The binder covers a largely acidic patch formed by a helix, the loop that follows it and part of a second helix. Small alanine and glycine residues lie among the charges, leaving stretches of backbone within reach. The target is a Janibacter melonis protein annotated as polyketide cyclase / dehydrase and lipid transport, possibly one domain of it, and the binder is a 114-residue nanobody.

Target sequence: MRVGRVDVVDDTFVRGAAEDVRAALDARGLPDPGATGWPRGCGVGEVEDRGPKGVRWVSTGRLVGSMEIWLEPVPGGTLVHHYVRGTGRHPWRSPATLARDHTVGWKRLVHEVKDEIEGRAQSAG

Starting nanobody: DVQLQESGGGLVQAGGSLRLSCAASGSNIRFKSMGWWRQAPGKEREFVARIRSTGIIRLADSVKGRFTISIDSAENTLALQMNRLKPEDTAVYYCFAFSSRTYWGQGTQVTVSS

Co-folded model of the target and the binder:
């Protein structure tokens, strides 16, 4: 069992309202187990739903700890903060590999949300 | 070219029931998730319920035990059964569906009177 800390910090600007960003993230299944872009083998424990401010949840399984998406309203849009703070527990993958794979998956997912919302605003304009 | 159309909204007395429907047209897309959000006057939009193609269902805490979400896959139709309605459930209810992007309906008004 390979065990060690996993820490991820990411910030992404989206030109759109926090409630729209939240809805687009939610539509993709977050924080459900196995949602697109998450490493396999992670479960979801307690969920703290903060509405348009975001969501925080306990991760279980191969990554034990907390995950958070915080949606900060800023001039011109929303700053999407993503935090992962926990312990990787994987039979053959290092904590560093788990952190990197999560970061790649998160960046792809949040940019899909960004592209969708910013394209919707252009269409509506 | 997916279009979502909500129906089934209206006025109901507290304690009553309503069934909302959301029909998808313009495509044979199989959605990865479908669900409902609502917005009350003067409030931010809030999550109500979501069902994924895998069968995983999520309900907001405020509606657990009272609302049921389901899909008729043959007609690509989403339903929300709302029981024991409260005045606090008064809102415009929006349907959404996701495949590669999120589609939204125009909303249907639900008003619960005391």
């Amino acid at each position: 069992m390979r065990v060690g800390r996993v820490d991820v910090v990411d910030d992404t600007f989206v030109r759109g309202a926090a409630e729209d960003v939240r809805a687009a993230l939610d539509a993709r299944g977050l924080p459900d187990p196995g949602a697109t872009g998450w490493p396999r083998g992670c479960g979801v424990g307690e969920v703290e739903d903060r509405g348009p401010k975001g969501v925080r949840w306990v991760s279980t399984g191969r990554l034990v700890g907390s995950m958070e998406i915080w949606l900060e309203p800023v001039p011109g849009g929303t700053l999407v903060h993503h935090y992962v703070r926990g312990t990787g527990r994987h039979p053959w993958r290092s904590p560093a590999t788990l952190a990197r794979d999560h970061t790649v998956g998160w960046k792809r997912l949040v940019h899909e949300v960004k592209d969708e919302i910013e394209g919707r605003a252009q269409s509506a304009g | 070219d997916v279009q979502l159309q909500e129906s089934g909204g209206g006025l109901v007395q507290a304690g009553g029931s309503l069934r909302l429907s959301c029909a998808a047209s313009g495509s044979n897309i199989r959605f990865k998730s479908m669900g409902w959000w609502r917005q009350a006057p003067g409030k931010e939009r809030e999550f109500v319920a979501r069902i994924r193609s895998t069968g995983i269902i999520r309900l907001a805490d405020s509606v657990k035990g009272r609302f049921t979400i389901s899909i008729d896959s043959a007609e690509n139709t989403l339903a929300l059964q709302m029981n024991r309605l409260k005045p606090e459930d008064t809102a415009v209810y929006y349907c959404f569906a996701f495949s590669s992007r999120t589609y939204w309906g125009q909303g249907t008004q639900v008003t619960v009177s005391s």

All structures and binding effects described here are computed, and none has been measured. Numbering is sequential along each chain and follows no antibody scheme.

In the starting model, the nanobody's F96, F98 and T102, all in CDR3, gather around target A27, whose backbone makes a hydrogen bond with S33 of CDR1. In CDR2, R50 and R58 form salt bridges with target D32. Framework residues W37, R45 and W104 lie along the first helix. Each variant is compared with the baseline, meaning the best design up to that point.

## Variant 1: F98V+T102W

Provided F98V+T102W is present, the binder's hold on the target is predicted to loosen greatly. In the baseline, F98 rests against target A27 and R28, while T102 touches A27 and hydrogen bonds to target E116 through both backbone and side chain. The variant cannot be placed reliably, so its contacts are unknown. Losing an aromatic ring and trading a small hydroxyl-bearing side chain for a bulky indole could both contribute.

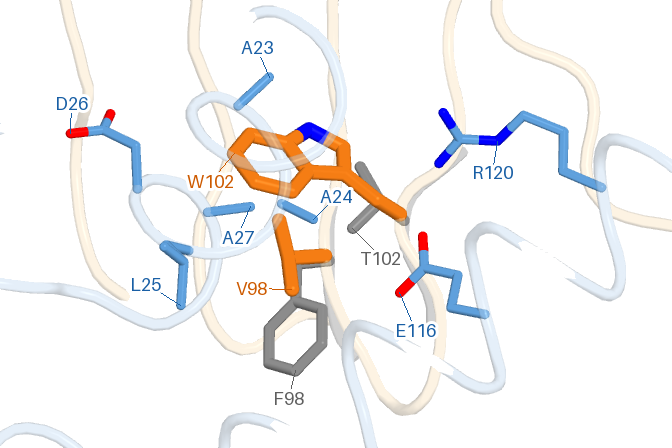
F98V+T102W laid onto the earlier design's pose near target A27 and E116, with old side chains gray, new ones orange and target residues blue. In every panel, a dashed line is a polar contact in that particular model; a bond that most other predictions lack is treated as absent in the text.

## Variant 2: F98V

Computed against the baseline, F98V alone is strongly negative for binding. Again no trustworthy pose emerges, so this substitution does serious damage without help from T102W. Valine is hydrophobic but short, and probably cannot span target A27 and R28 as the phenyl ring does.

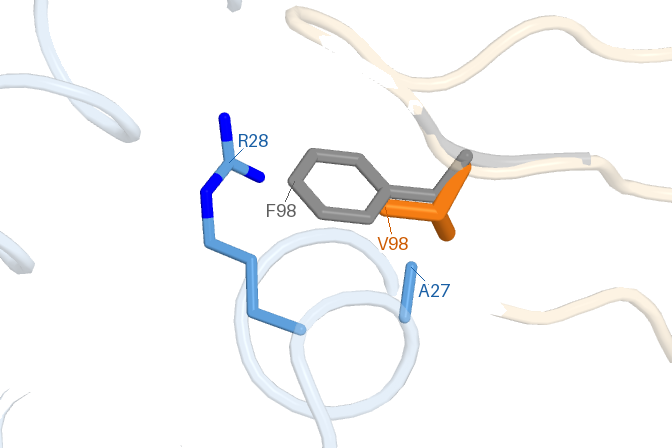
F98V laid onto the earlier design's pose, beside target A27 and R28.

## Variant 3: R52H+T102V

Once R52H+T102V is introduced, the modelled interaction weakens. R52 in CDR2 only grazes the target around D32, G34 and A35, whereas T102 has definite hydrogen bonds to target E116. Valine keeps the shape of threonine but lacks its hydroxyl, which makes T102V a plausible cause. With paired substitutions and an uncertain pose, that remains an inference.

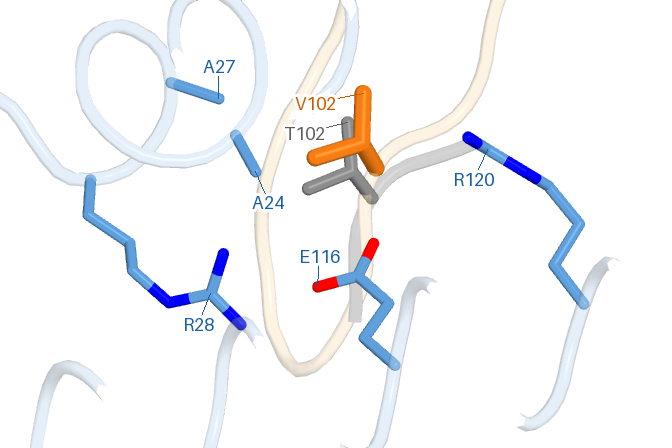
T102V with target A27, R28 and E116 nearby.

## Variant 4: S33I+R52K+R58K

The change is S33I+R52K+R58K, and the predicted effect is a looser hold. Isoleucine cannot supply the hydroxyl that S33 offers the backbone of target A27. The lysines keep their charge but have less reach than arginine, which may matter where R58 lies against target P31 and pairs with D32. The model gives no dependable placement, and the three effects cannot be separated.

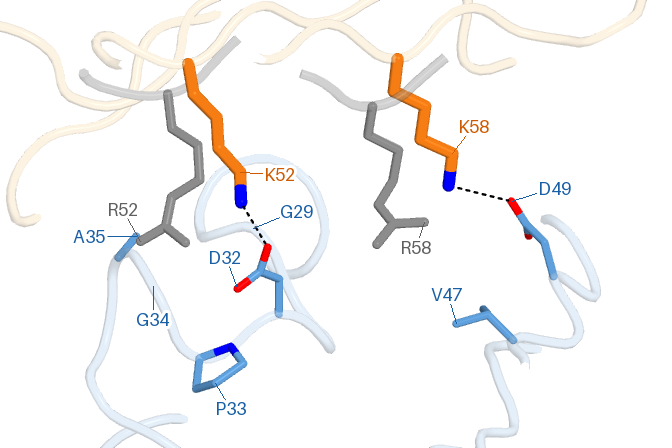
R52K and R58K near target G29, D32, G34 and A35.

## Variant 5: R50N+R52Q+S100E

With R50N+R52Q+S100E in place, the binder's hold is expected to tighten. Q52 makes a hydrogen bond to the backbone of target A35, which arginine only brushed, and binder I56 now sits against target D32. N50, however, gives up the salt bridge to D32 and the hydrogen bonds to the target backbone at D26 and L30. E100, like the serine before it, hardly reaches target R28.

The new glutamine bond and less crowding of positive charge in CDR2 may outweigh the losses, though no substitution is tested alone. All three enter the baseline.

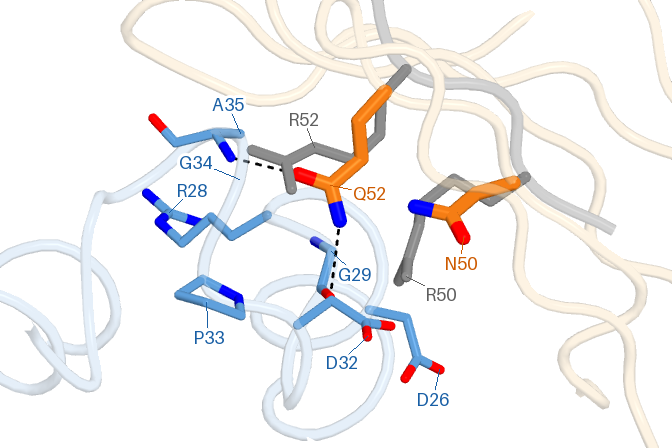
R50N and R52Q facing target D26, G29, D32 and A35.

## Variant 6: F96Y

Set against this new baseline, F96Y computes as negative for binding. Either ring lies against target A27, so the contacts do not explain the loss. The added hydroxyl may be awkward to accommodate where it finds no partner on the target.

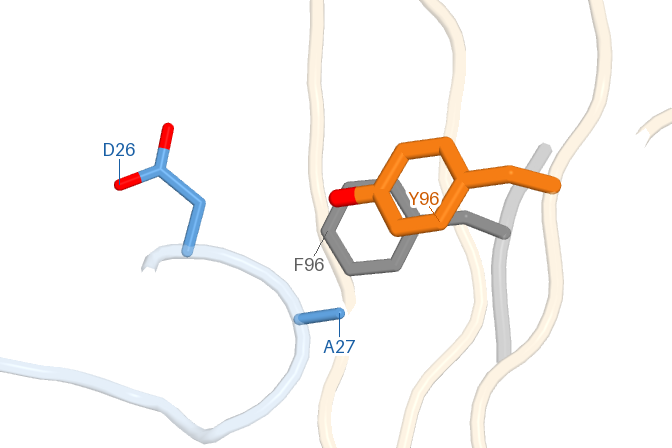
F96Y beside target D26 and A27.

## Variant 7: N50R+F98Y

Once N50R+F98Y is made, the predicted interaction strengthens greatly. Where asparagine made only glancing contact, the restored R50 forms a salt bridge with target D32 and hydrogen bonds to the backbone of D26 and G29. Y98 keeps the ring against target A27 and R28 and extends to E112, gaining packing and a hydrogen bond. Binder T54 also picks up target A35, while binder F47 leaves target D26.

Both substitutions give an acidic side chain a partner, so both plausibly help, in unknown shares. This becomes the baseline, differing from the start by R52Q+F98Y+S100E.

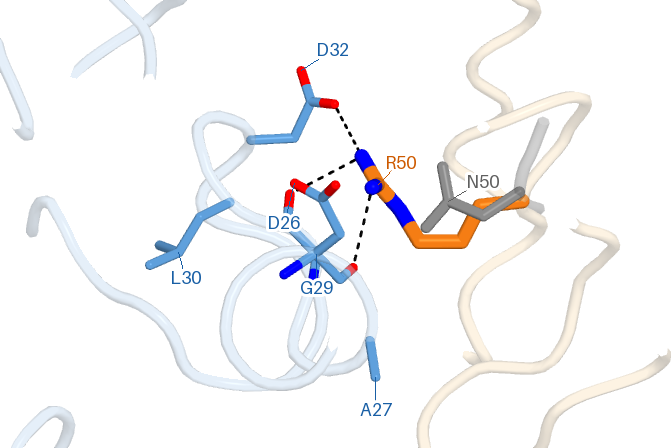
N50R among target D26, G29, L30 and D32.

## Variant 8: R50Y+S53A

The substitutions are R50Y+S53A, and the modelled hold is looser. Y50 still hydrogen bonds to the backbone of target G29, but it loses the bond to D26 and offers D32 a neutral hydrogen bond in place of a salt bridge. A53 loses the serine's faint contact with target A35, and binder T54 slips off that residue too. New packing of binder F47 on target D26 and binder Q52 on target G34 apparently does not compensate.

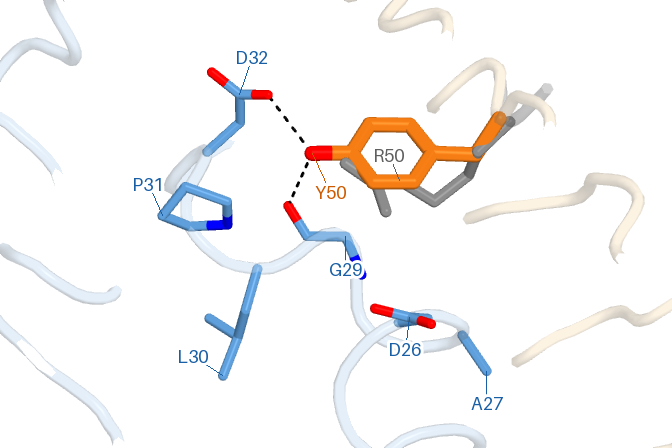
R50Y with target D26, G29 and D32.

## Variant 9: S33T

Provided S33T is present, the hold is predicted to loosen sharply. Threonine keeps the hydrogen bond to the backbone of target A27 and even adds packing there, so the contacts do not account for the result. Perhaps the site is too tight for a branched side chain, which would also fit the earlier variant containing S33I.

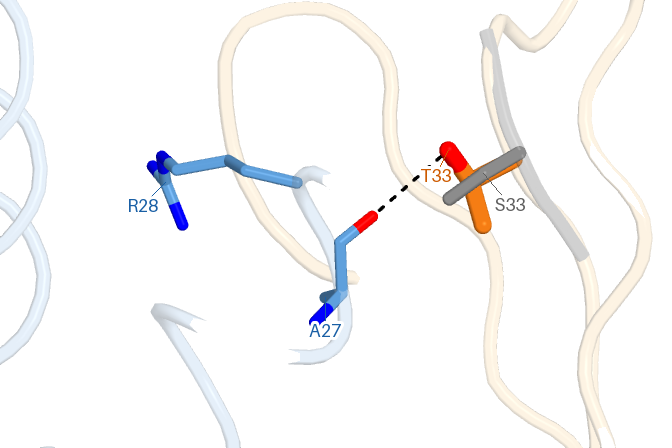
S33T next to target A27 and R28.

## Variant 10: K32R+R50K

Compared with the baseline, K32R+R50K is computed to be negative for binding. In CDR1, R32 keeps the lysine's contact with target A35 and adds a hydrogen bond to its backbone. K50 bonds to the backbone of target D26 and L30, but its salt bridge goes to D26 instead of D32. Binder Q52 and R58 gain packing on target G29 and D32, respectively. A loss despite these gains suggests that arginine's link from position 50 to target D32 matters, although K32R cannot be cleared.

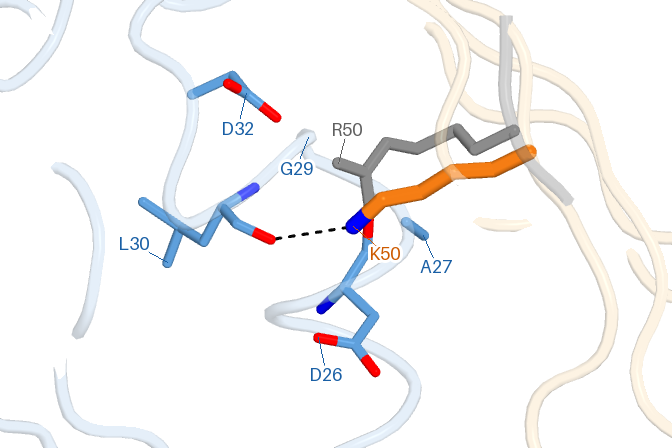
R50K near target D26, L30 and D32.

## Variant 11: R50H+T54S+F96Y

Once R50H+T54S+F96Y is introduced, the computed interaction weakens greatly. The shorter, mostly neutral H50 touches target A27 and G29 and bonds to the backbone of D26, but makes no salt bridge with D32. Binder R58 also gives up its bridge to D32, turning to target D26 and L30. S54 loses the threonine's packing on target G34 and A35, and binder R101 comes away from target E116.

Y96 stays on target A27, but was already unfavorable alone. Leaving target D32 without either salt bridge probably adds to that cost.

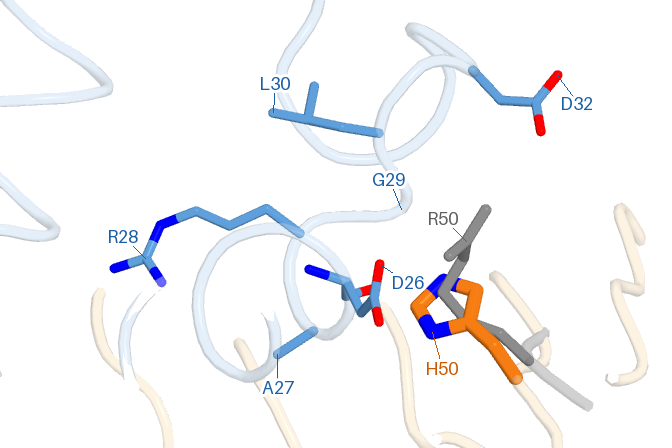
R50H beside target D26, A27, G29 and D32.

## Variant 12: Y98R+T102A

The change is Y98R+T102A, and the expected hold is far looser. In the baseline these residues both touch target A27 and tie CDR3 to the second helix through target E112 and E116. Arginine might seem suited to those glutamates, yet the variant has no convincing pose. Removing the aromatic ring and the threonine hydroxyl together probably costs more than a positive charge can return.

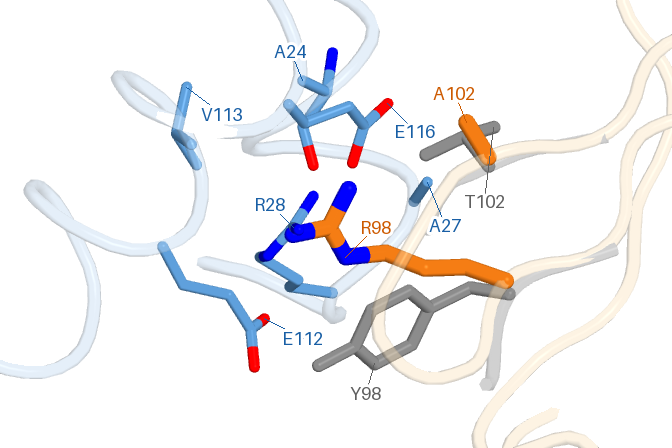
Y98R+T102A laid onto the earlier design's pose, near target A27, R28, E112 and E116.

## Variant 13: E100A

With E100A present, the predicted hold stays about the same. E100 only skims target R28, E112 and E116, and alanine still skims the first two. The carboxylate therefore seems to contribute little here. The baseline keeps E100.

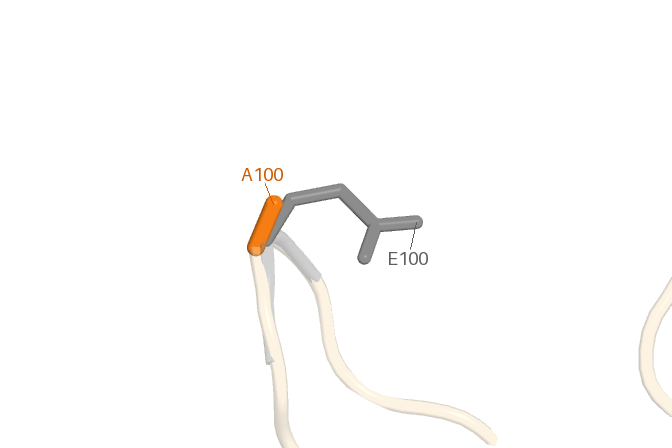
E100A, with no target residue close enough to be drawn.

## Variant 14: R50Y+Y98S+E100S

Computed against the baseline, R50Y+Y98S+E100S is strongly negative for binding. It removes the charge that pairs with target D32 and the ring that covers target A27, R28 and E112. The resulting pose is too uncertain to read. Since position 100 has just tolerated alanine, the other two substitutions are the likelier causes.

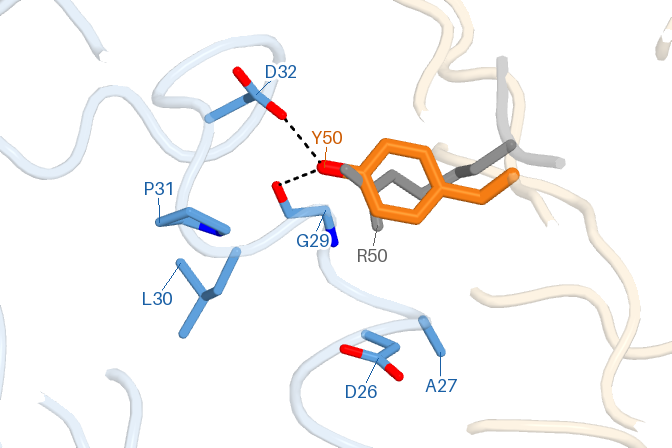
R50Y in the neighborhood of target D26, G29 and D32.

## Variant 15: F96G

Once F96G is introduced, the modelled interaction strengthens. Glycine gives up the ring's packing on target A27 and makes no lasting contact of its own. Framework W37, however, leaves target A23, settles against A27 and gains a hydrogen bond to D26. The phenyl ring may have been keeping the tryptophan from a better position, which is consistent with the larger tyrosine faring worse. F96G joins the baseline.

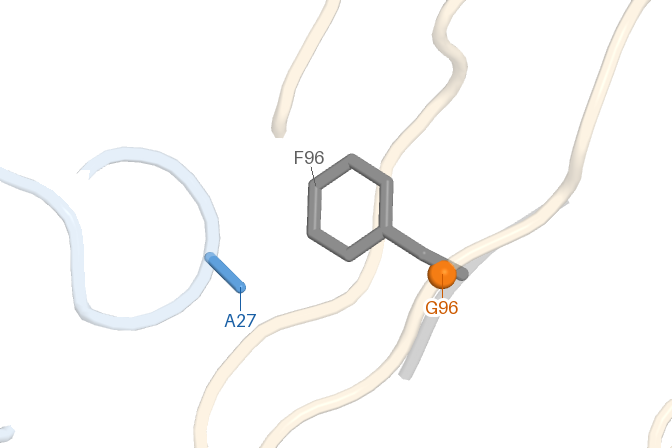
F96G beside target A27.

## Variant 16: K32R+R101Y

The substitutions are K32R+R101Y, and the predicted hold is much looser. In the baseline, binder K32 rests on target A35 and binder R101 on target E116, but the variant cannot be positioned with confidence. Tyrosine removes a positive charge beside an acidic helix, which could explain the loss. K32R has appeared only in unfavorable combinations, though, and may share the blame.

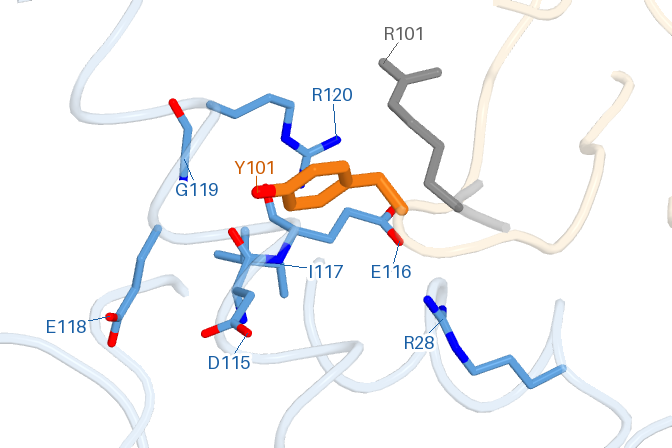
R101Y laid onto the earlier design's pose, near target D115, E116 and R120.

## The resulting design

The best design overall is variant 15, which carries R52Q+F96G+F98Y+S100E. Its interface is modelled with confidence, and it is predicted to bind far better than the starting nanobody.

Final sequence: DVQLQESGGGLVQAGGSLRLSCAASGSNIRFKSMGWWRQAPGKEREFVARIQSTGIIRLADSVKGRFTISIDSAENTLALQMNRLKPEDTAVYYCGAYSERTYWGQGTQVTVSS

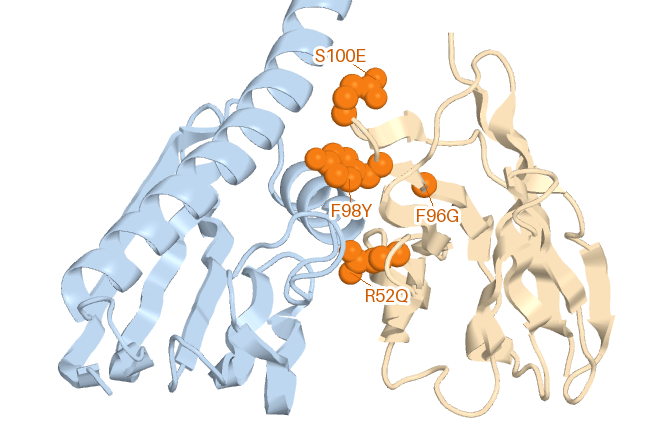
The whole final complex, with the target pale blue, the binder pale orange and the side chains that differ from the start as orange spheres.

## What this target wants

The predictions favor a close fit around target A27, with polar partners for the surrounding acids. On the binder, that means an aromatic ring at 98, preferably tyrosine to reach target E112, and threonine at 102 to bond with target E116. Serine suits position 33, and glycine at 96 appears to let W37 engage target D26 and A27.

Along the target loop, the favored design has arginines at binder positions 50 and 58 pairing with target D32, while binder Q52 and T54 meet target A35. Position 100 accepts glutamate or alanine about equally.

The clearest substitutions to avoid are F98V, S33T and F96Y, each predicted to weaken binding on its own. The case for keeping binder K32, R50, T54, R58, R101 and T102 rests on combined substitutions and is less certain. Extra contacts alone do not ensure a predicted gain: around target A27, adding a methyl group is costly, while removing a whole ring at position 96 helps.